The target was an NAD-dependent epimerase/dehydratase domain-containing protein from green plants.

Target sequence: MLVMAYGKSYDLPVITTRGNNVYGPFQFPEKLIPKFILLAMRGQPLPIHGDGSNARSFLYCEDVAEAFDVILHRGEVGHVYNIGTKRERRVIDVAKDICALFSLDPDKVIQFVENRLFNDQRYFLDYQKLKNLGWSERTAWDDGLKKTMKWHMCHPDW

Starting minibinder sequence: MESEEEKRKQEIRLLIKLVMAMDRGDKEEVKKVVEELRKLLGTKKLKLKIEGDEFKLIKEPEEEN

Co-folded model of the target and the binder:
Amino acid sequence: MLVMAYGKSYDLPVITTRGNNVYGPFQFPEKLIPKFILLAMRGQPLPIHGDGSNARSFLYCEDVAEAFDVILHRGEVGHVYNIGTKRERRVIDVAKDICALFSLDPDKVIQFVENRLFNDQRYFLDYQKLKNLGWSERTAWDDGLKKTMKWHMCHPDW
Amino acid sequence: MESEEEKRKQEIRLLIKLVMAMDRGDKEEVKKVVEELRKLLGTKKLKLKIEGDEFKLIKEPEEEN
Repeated sequence: MLVMAYGKSYDLPVITTRGNNVYGPFQFPEKLIPKFILLAMRGQPLPIHGDGSNARSFLYCEDVAEAFDVILHRGEVGHVYNIGTKRERRVIDVAKDICALFSLDPDKVIQFVENRLFNDQRYFLDYQKLKNLGWSERTAWDDGLKKTMKWHMCHPDW
Repeated sequence: MESEEEKRKQEIRLLIKLVMAMDRGDKEEVKKVVEELRKLLGTKKLKLKIEGDEFKLIKEPEEEN
């Protein structure tokens, strides 16, 4: 009780829910990747605000779970571990890759809509401490995207 | 026999559920999965702290003899 009240330095890093880099099964359908997958499945246009040149980092859910596992078993008490990736992808490239998964012509399916003011925050976290524990992302982008697509095809009412 | 390999597969499945529940902001599911994780690992040193929209999973030190 007393140790917890004083905020000792044994916190682990956590994933926030504020529009972050995780993707995969069970993600809410308003998020970028599931939104585009579901629209493509339904034969509907993929809306991109602006020219789609803004980039985001994406990390497959299984790779994040393995990071948690590594930290829980190999992490040192009193250390904070960030979970991150250097892999960035532009929104336009995500849309094109999803079109390719469905054999759709991106020129016919992608629709550019009026740019809106929005908060496009990028978190650049140093995750070297996690890498020193032996963690690296193992899921190639095309594999993670295919797994996510297949999950949605099996769960159309998500 | 329920092997160490099977136990680790179950742990990873729980951690995937945890990660995605945190991504959705599903506080009740996060609490449920953390309790399942505690049972699987046989520990009470795993604490969950919720600060607004953020989740922290905290591993407390083992007690000293």

Every structure and binding effect described here was computed, and none was measured.

The first variant made the binder swaps L15R, L18V, R24L and I58L. On the target, L15 had touched A65, F68 and D69, L18 had met F68, R24 had hydrogen-bonded to F26's backbone, and I58 had touched Y10. Predicted affinity decreased sharply against the parent, meaning the best design so far. In a shifted pose, R15 formed a salt bridge with target D69, but neither it nor V18 reached F68. Losing that hydrophobic cover probably hurt.

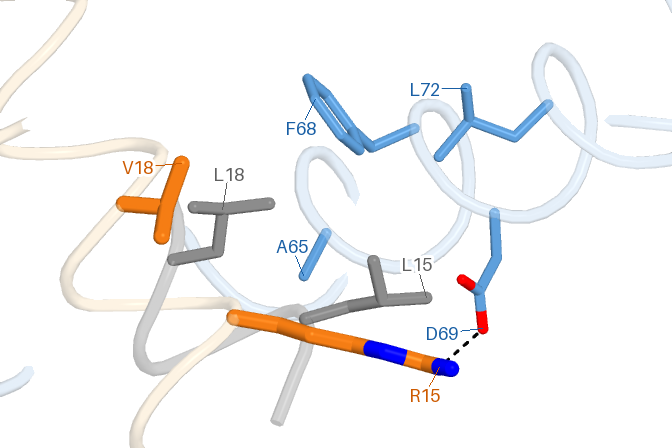
L15R and L18V by target A65, F68, D69 and L72, with old side chains gray, new ones orange and target residues blue. Throughout, dashed lines are the polar contacts of just the one model drawn; the text goes by what most predictions agree on, which may be fewer bonds.

Next came R38N, K45G and L57I. Of the old residues, only L57 had steadily touched the target, at F68. Predicted affinity was essentially unchanged, so the parent stayed. I57 made a backbone hydrogen bond with target P13 and nestled against I15, I71 and L72. Binder K59 lost its bond to target L72, perhaps offsetting the gain.

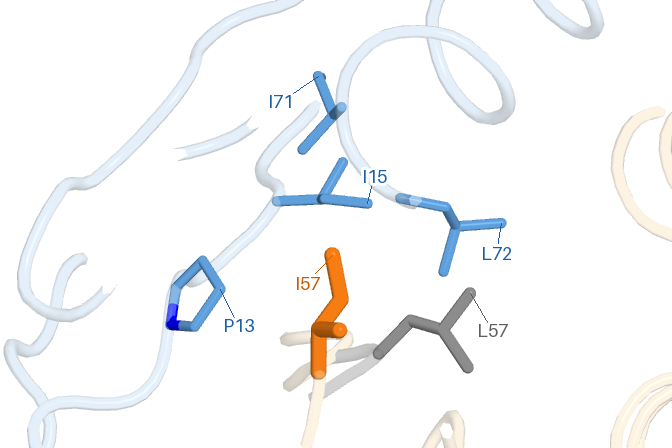
L57I among target P13, I15, I71 and L72, with the old binder overlaid on the new pose.

L57I returned alongside E11K, F55L and K56H. E11 had bonded to target H73 near the like-charged D69, while F55, K56 and L57 had met target T17, D11 and F68, respectively. Predicted affinity increased, and this variant became the parent. The pose shifted: K11 formed a salt bridge with target D69, H56 bonded to target T16, and L55 and I57 paired backbones with target T17 and I15. Charge matching and strand pairing plausibly helped, though no swap was isolated.

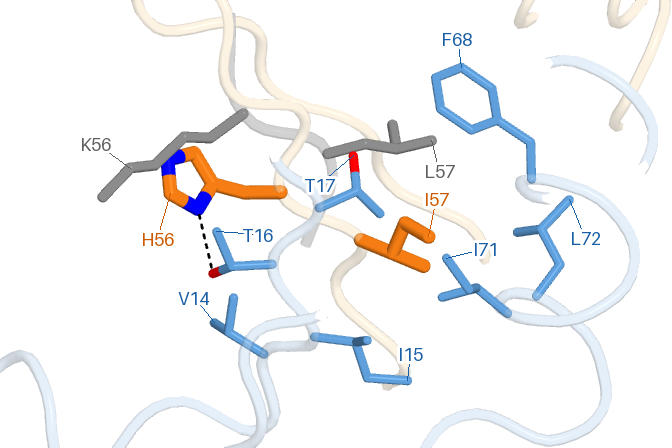
L57I and K56H beside target I15, T16, T17 and L72.

Then came I12K, L15I, V19R and D53I. I12 had touched target E66 and D69, L15 and V19 had shared target A65 and F68, and D53 had grazed the target. Predicted affinity decreased. K12 paired with target E66, and R19 and I53 bonded to target G19's backbone, but binder L18 and M22 left target F68. The polar gains apparently did not repay the lost packing.

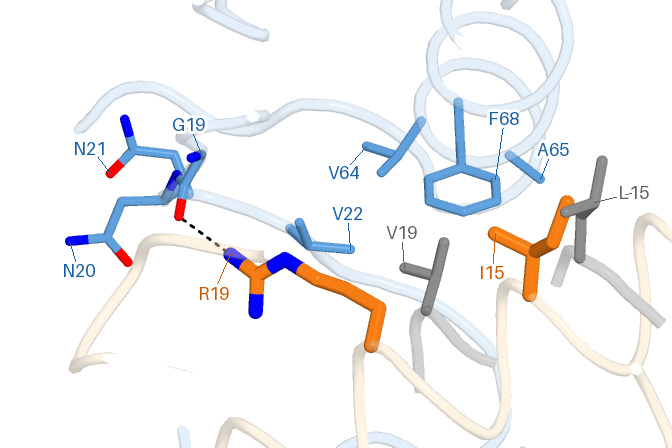
V19R and L15I near target G19, V22, V64 and F68.

K11L, I12V and L55E replaced two residues touching target D69 and one paired with target T17. The decrease in predicted affinity was large. The pose moved, L11 and V12 only brushed the target, and E55 had no lasting contact, suggesting that both helix and strand had loosened.

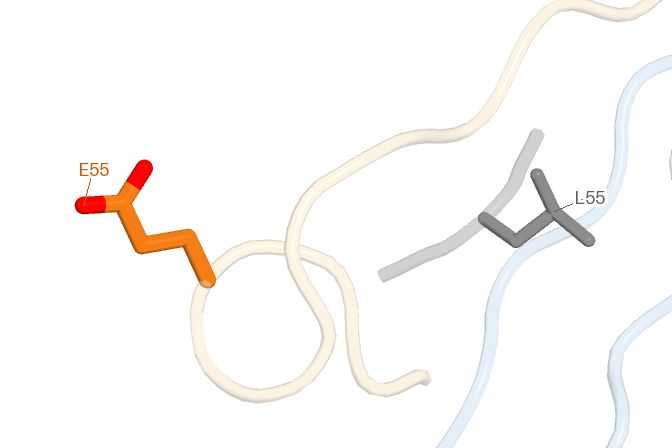
L55E, with the old binder overlaid on the new pose.

Another variant combined K11N, I57F and I58M. K11 had bridged to target D69, I57 had touched target I15 and L72, and I58 had met target P13. Here predicted affinity decreased. F57 kept the backbone pairing and touched more of the target, but N11 hardly reached D69. The missing salt bridge may have outweighed the added packing.

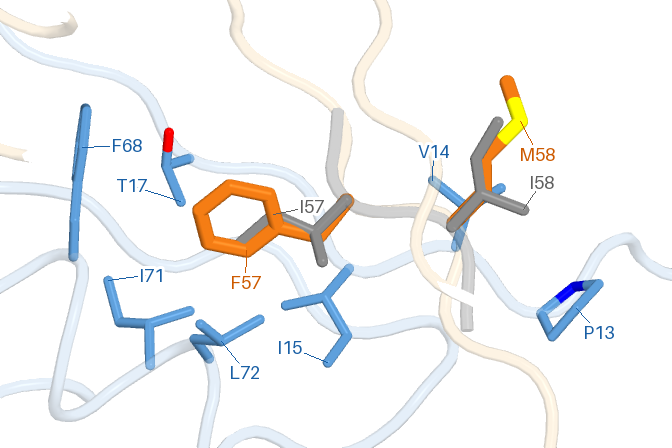
I57F and I58M by target V14, I15, F68 and L72.

K11Q, I12N and D53L altered both residues resting on target D69, plus the loosely engaged D53. A decrease in predicted affinity followed. Q11 hydrogen-bonded to target D69, N12 lost contact, and L53 skimmed target G19. A neutral hydrogen bond probably could not replace both a charge pair and isoleucine's packing.

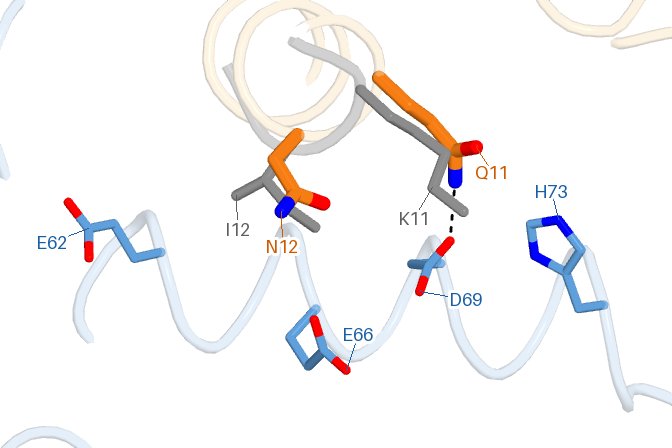
K11Q and I12N near target E66, D69 and H73.

L15Q, I16Y, L18I and M20L all lay in the binder's first helix. Both leucines had touched target F68, I16 had met target C61, E62 and A65, and M20 had spanned target V22, F26, Q27 and C61. Predicted affinity decreased steeply. Q15 and Y16 added hydrogen bonds, but L20 reached only target F26 and Q27. Shorter reach and a polar group beside F68 were plausible costs.

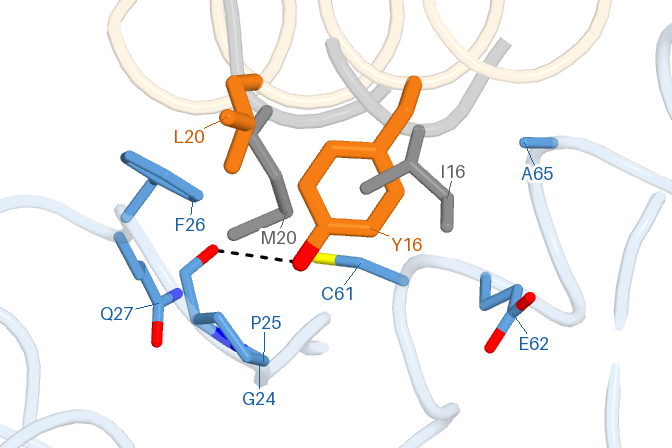
M20L and I16Y beside target P25, F26, Q27 and C61.

The next swaps were K11H, M20Q and E54K. K11 and E54 had formed salt bridges with target D69 and R18, and M20 had reached target V22 and C61. The variant showed a large decrease in predicted affinity. H11 hydrogen-bonded to target D69, and Q20 traded V22 and C61 for bonds to the target backbone at G24 and P25. Both salt bridges vanished, and K54 faced the target's positive R18, a likely penalty.

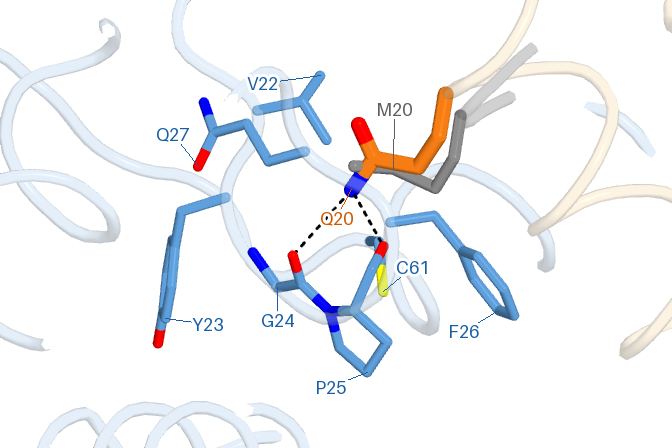
M20Q among target V22, G24, P25 and C61.

R8Y, L15F and L46I followed. In the parent, R8 had no lasting contact, L15 lay against target A65, F68, D69 and L72, and L46 grazed that same L72. Predicted affinity increased, making this the new parent. F15 kept leucine's partners, Y8 brushed target E66 and D69, and binder I46 and L41 settled against target L72. Fuller hydrophobic packing was a likely cause, though the credit could not be divided.

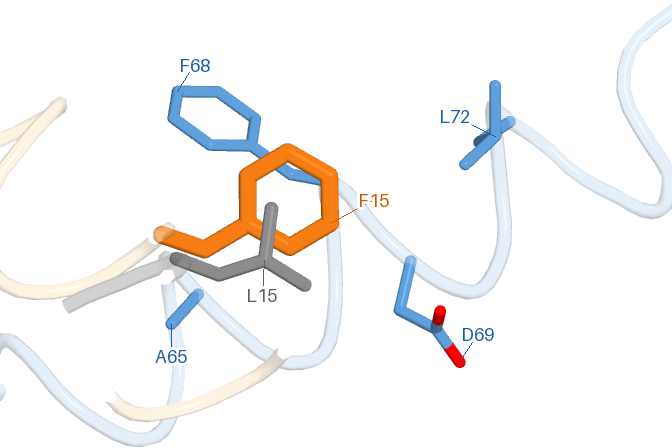
L15F against target A65, F68, D69 and L72.

That parent received V19A, M20L, M22Q and N65Q. V19 had touched target V22, V64 and F68, and M20 had stretched to target C61, while M22 and N65 had made little or no contact. Predicted affinity decreased. A19 retained only F68 and L20 lost C61, so the shorter side chains probably underfilled this patch.

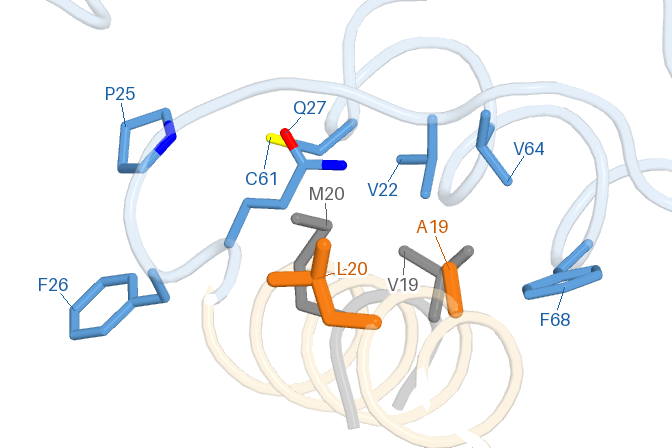
M20L and V19A near target V22, C61, V64 and F68.

F15K, I16Y, R24Y and E54Q replaced residues touching target F68, C61, F28 and R18, respectively. Predicted affinity decreased greatly. The binder could not be placed reliably, so contacts offered no explanation, although putting a charge on a hydrophobic patch is usually costly.

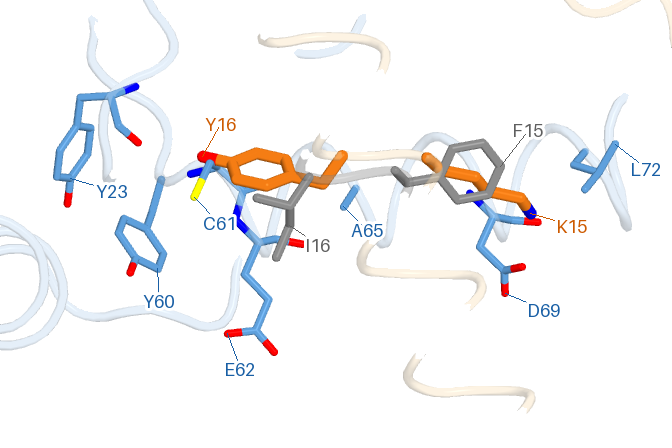
I16Y and F15K overlaid on the parent's pose, near target C61, E62, A65 and L72.

Next were M20Q, R24M and I46L. M20 had touched target V22 and C61, R24 had bonded to target F26's backbone, and I46 had met target L72. These swaps decreased predicted affinity. Q20 again exchanged packing for bonds to the target backbone, M24 touched target F28 and K31 without arginine's hydrogen bond, and L46 kept its partner. The losses at binder positions 20 and 24 seemed the likelier causes.

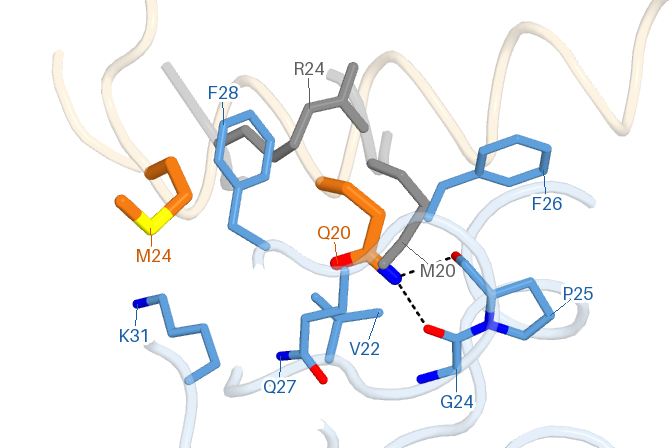
M20Q and R24M by target G24, P25, F26, F28 and K31.

Another variant carried F15M, D23N, K59R and E60A. F15 and K59 had both contacted target L72, D23 had paired with target K31, and E60 had skimmed target P13. The result was a decrease in predicted affinity. R59 added a bond to target G75's backbone, but M15 lost L72 and N23 lost the salt bridge, which may have mattered more.

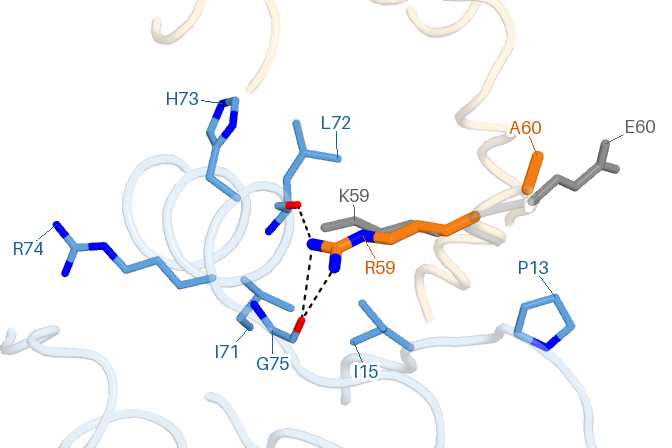
K59R and E60A near target P13, I15, L72 and G75.

F15Q, I16K and D53H changed two residues sharing target A65 and a loop residue grazing target T17 through N20. Predicted affinity decreased by a wide margin. No dependable pose emerged to explain why, though losing neighboring hydrophobic side chains could have weakened the helix's grip.

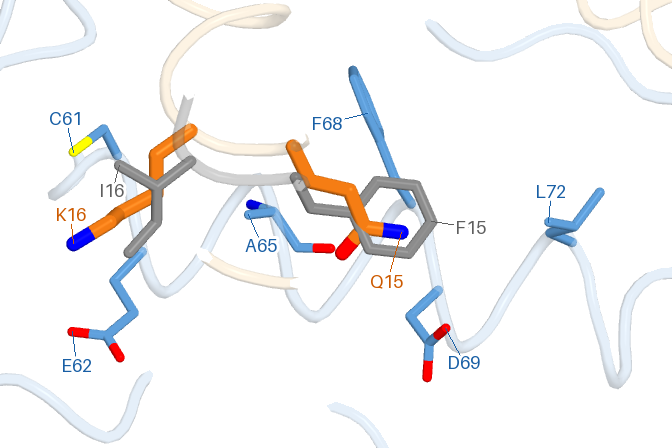
F15Q and I16K with target C61, E62, A65 and F68.

E54Q, L55P, K59F and E60L ran along the binder's second strand and the following loop. E54 had bridged to target R18, L55 and K59 had paired backbones with target T17 and P13, and E60 had brushed that proline. There was a sharp decrease in predicted affinity. F59 and L60 found hydrophobic contacts, but the salt bridge and both backbone pairings disappeared. Proline, lacking a backbone NH, probably helped disrupt the strand.

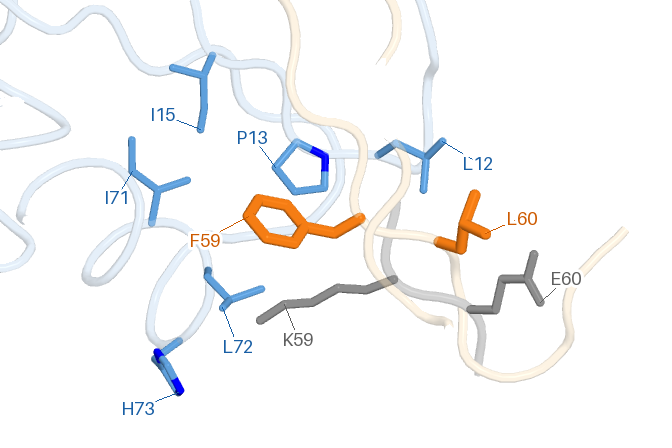
K59F and E60L beside target L12, P13, I71 and L72.

The best design overall combined E11K, F55L, K56H and L57I with R8Y, L15F and L46I, for a large increase in predicted affinity over the start.

Final sequence: MESEEEKYKQKIRLFIKLVMAMDRGDKEEVKKVVEELRKLLGTKKIKLKIEGDELHIIKEPEEEN

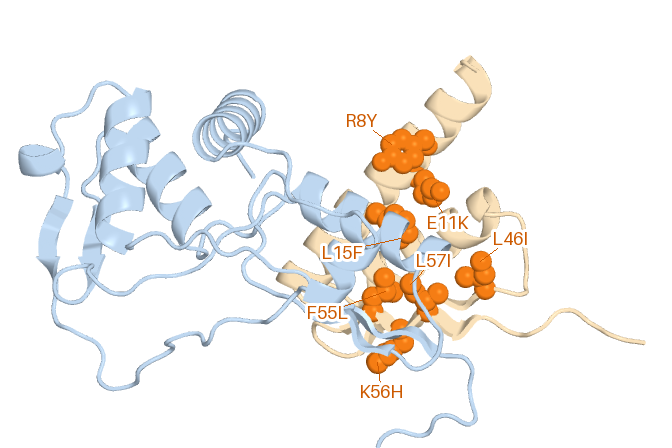
The final complex, with the target pale blue, the binder pale orange and side chains changed from the start as orange spheres.

Because swaps came in groups, the preferences at individual positions remained inferences. The predictions favored a helix with a hydrophobic face: binder I12, F15, I16, V19 and the long M20, covering the target from L72 and F68 across to C61 and V22. Around that face they favored complementary polar groups, with K11 at target D69, D23 at target K31, and R24 at target F26's backbone.

They also favored a strand whose L55, I57 and K59 paired backbones with target T17, I15 and P13. Alongside, acidic E54 met target R18, H56 bonded to target T16, and hydrophobic L41 and I46 covered target L72. The predictions argued against polar or smaller residues on the hydrophobic face, proline or glutamate at binder position 55, like charges facing target D69 or R18, and hydrogen bonds gained at the expense of packing.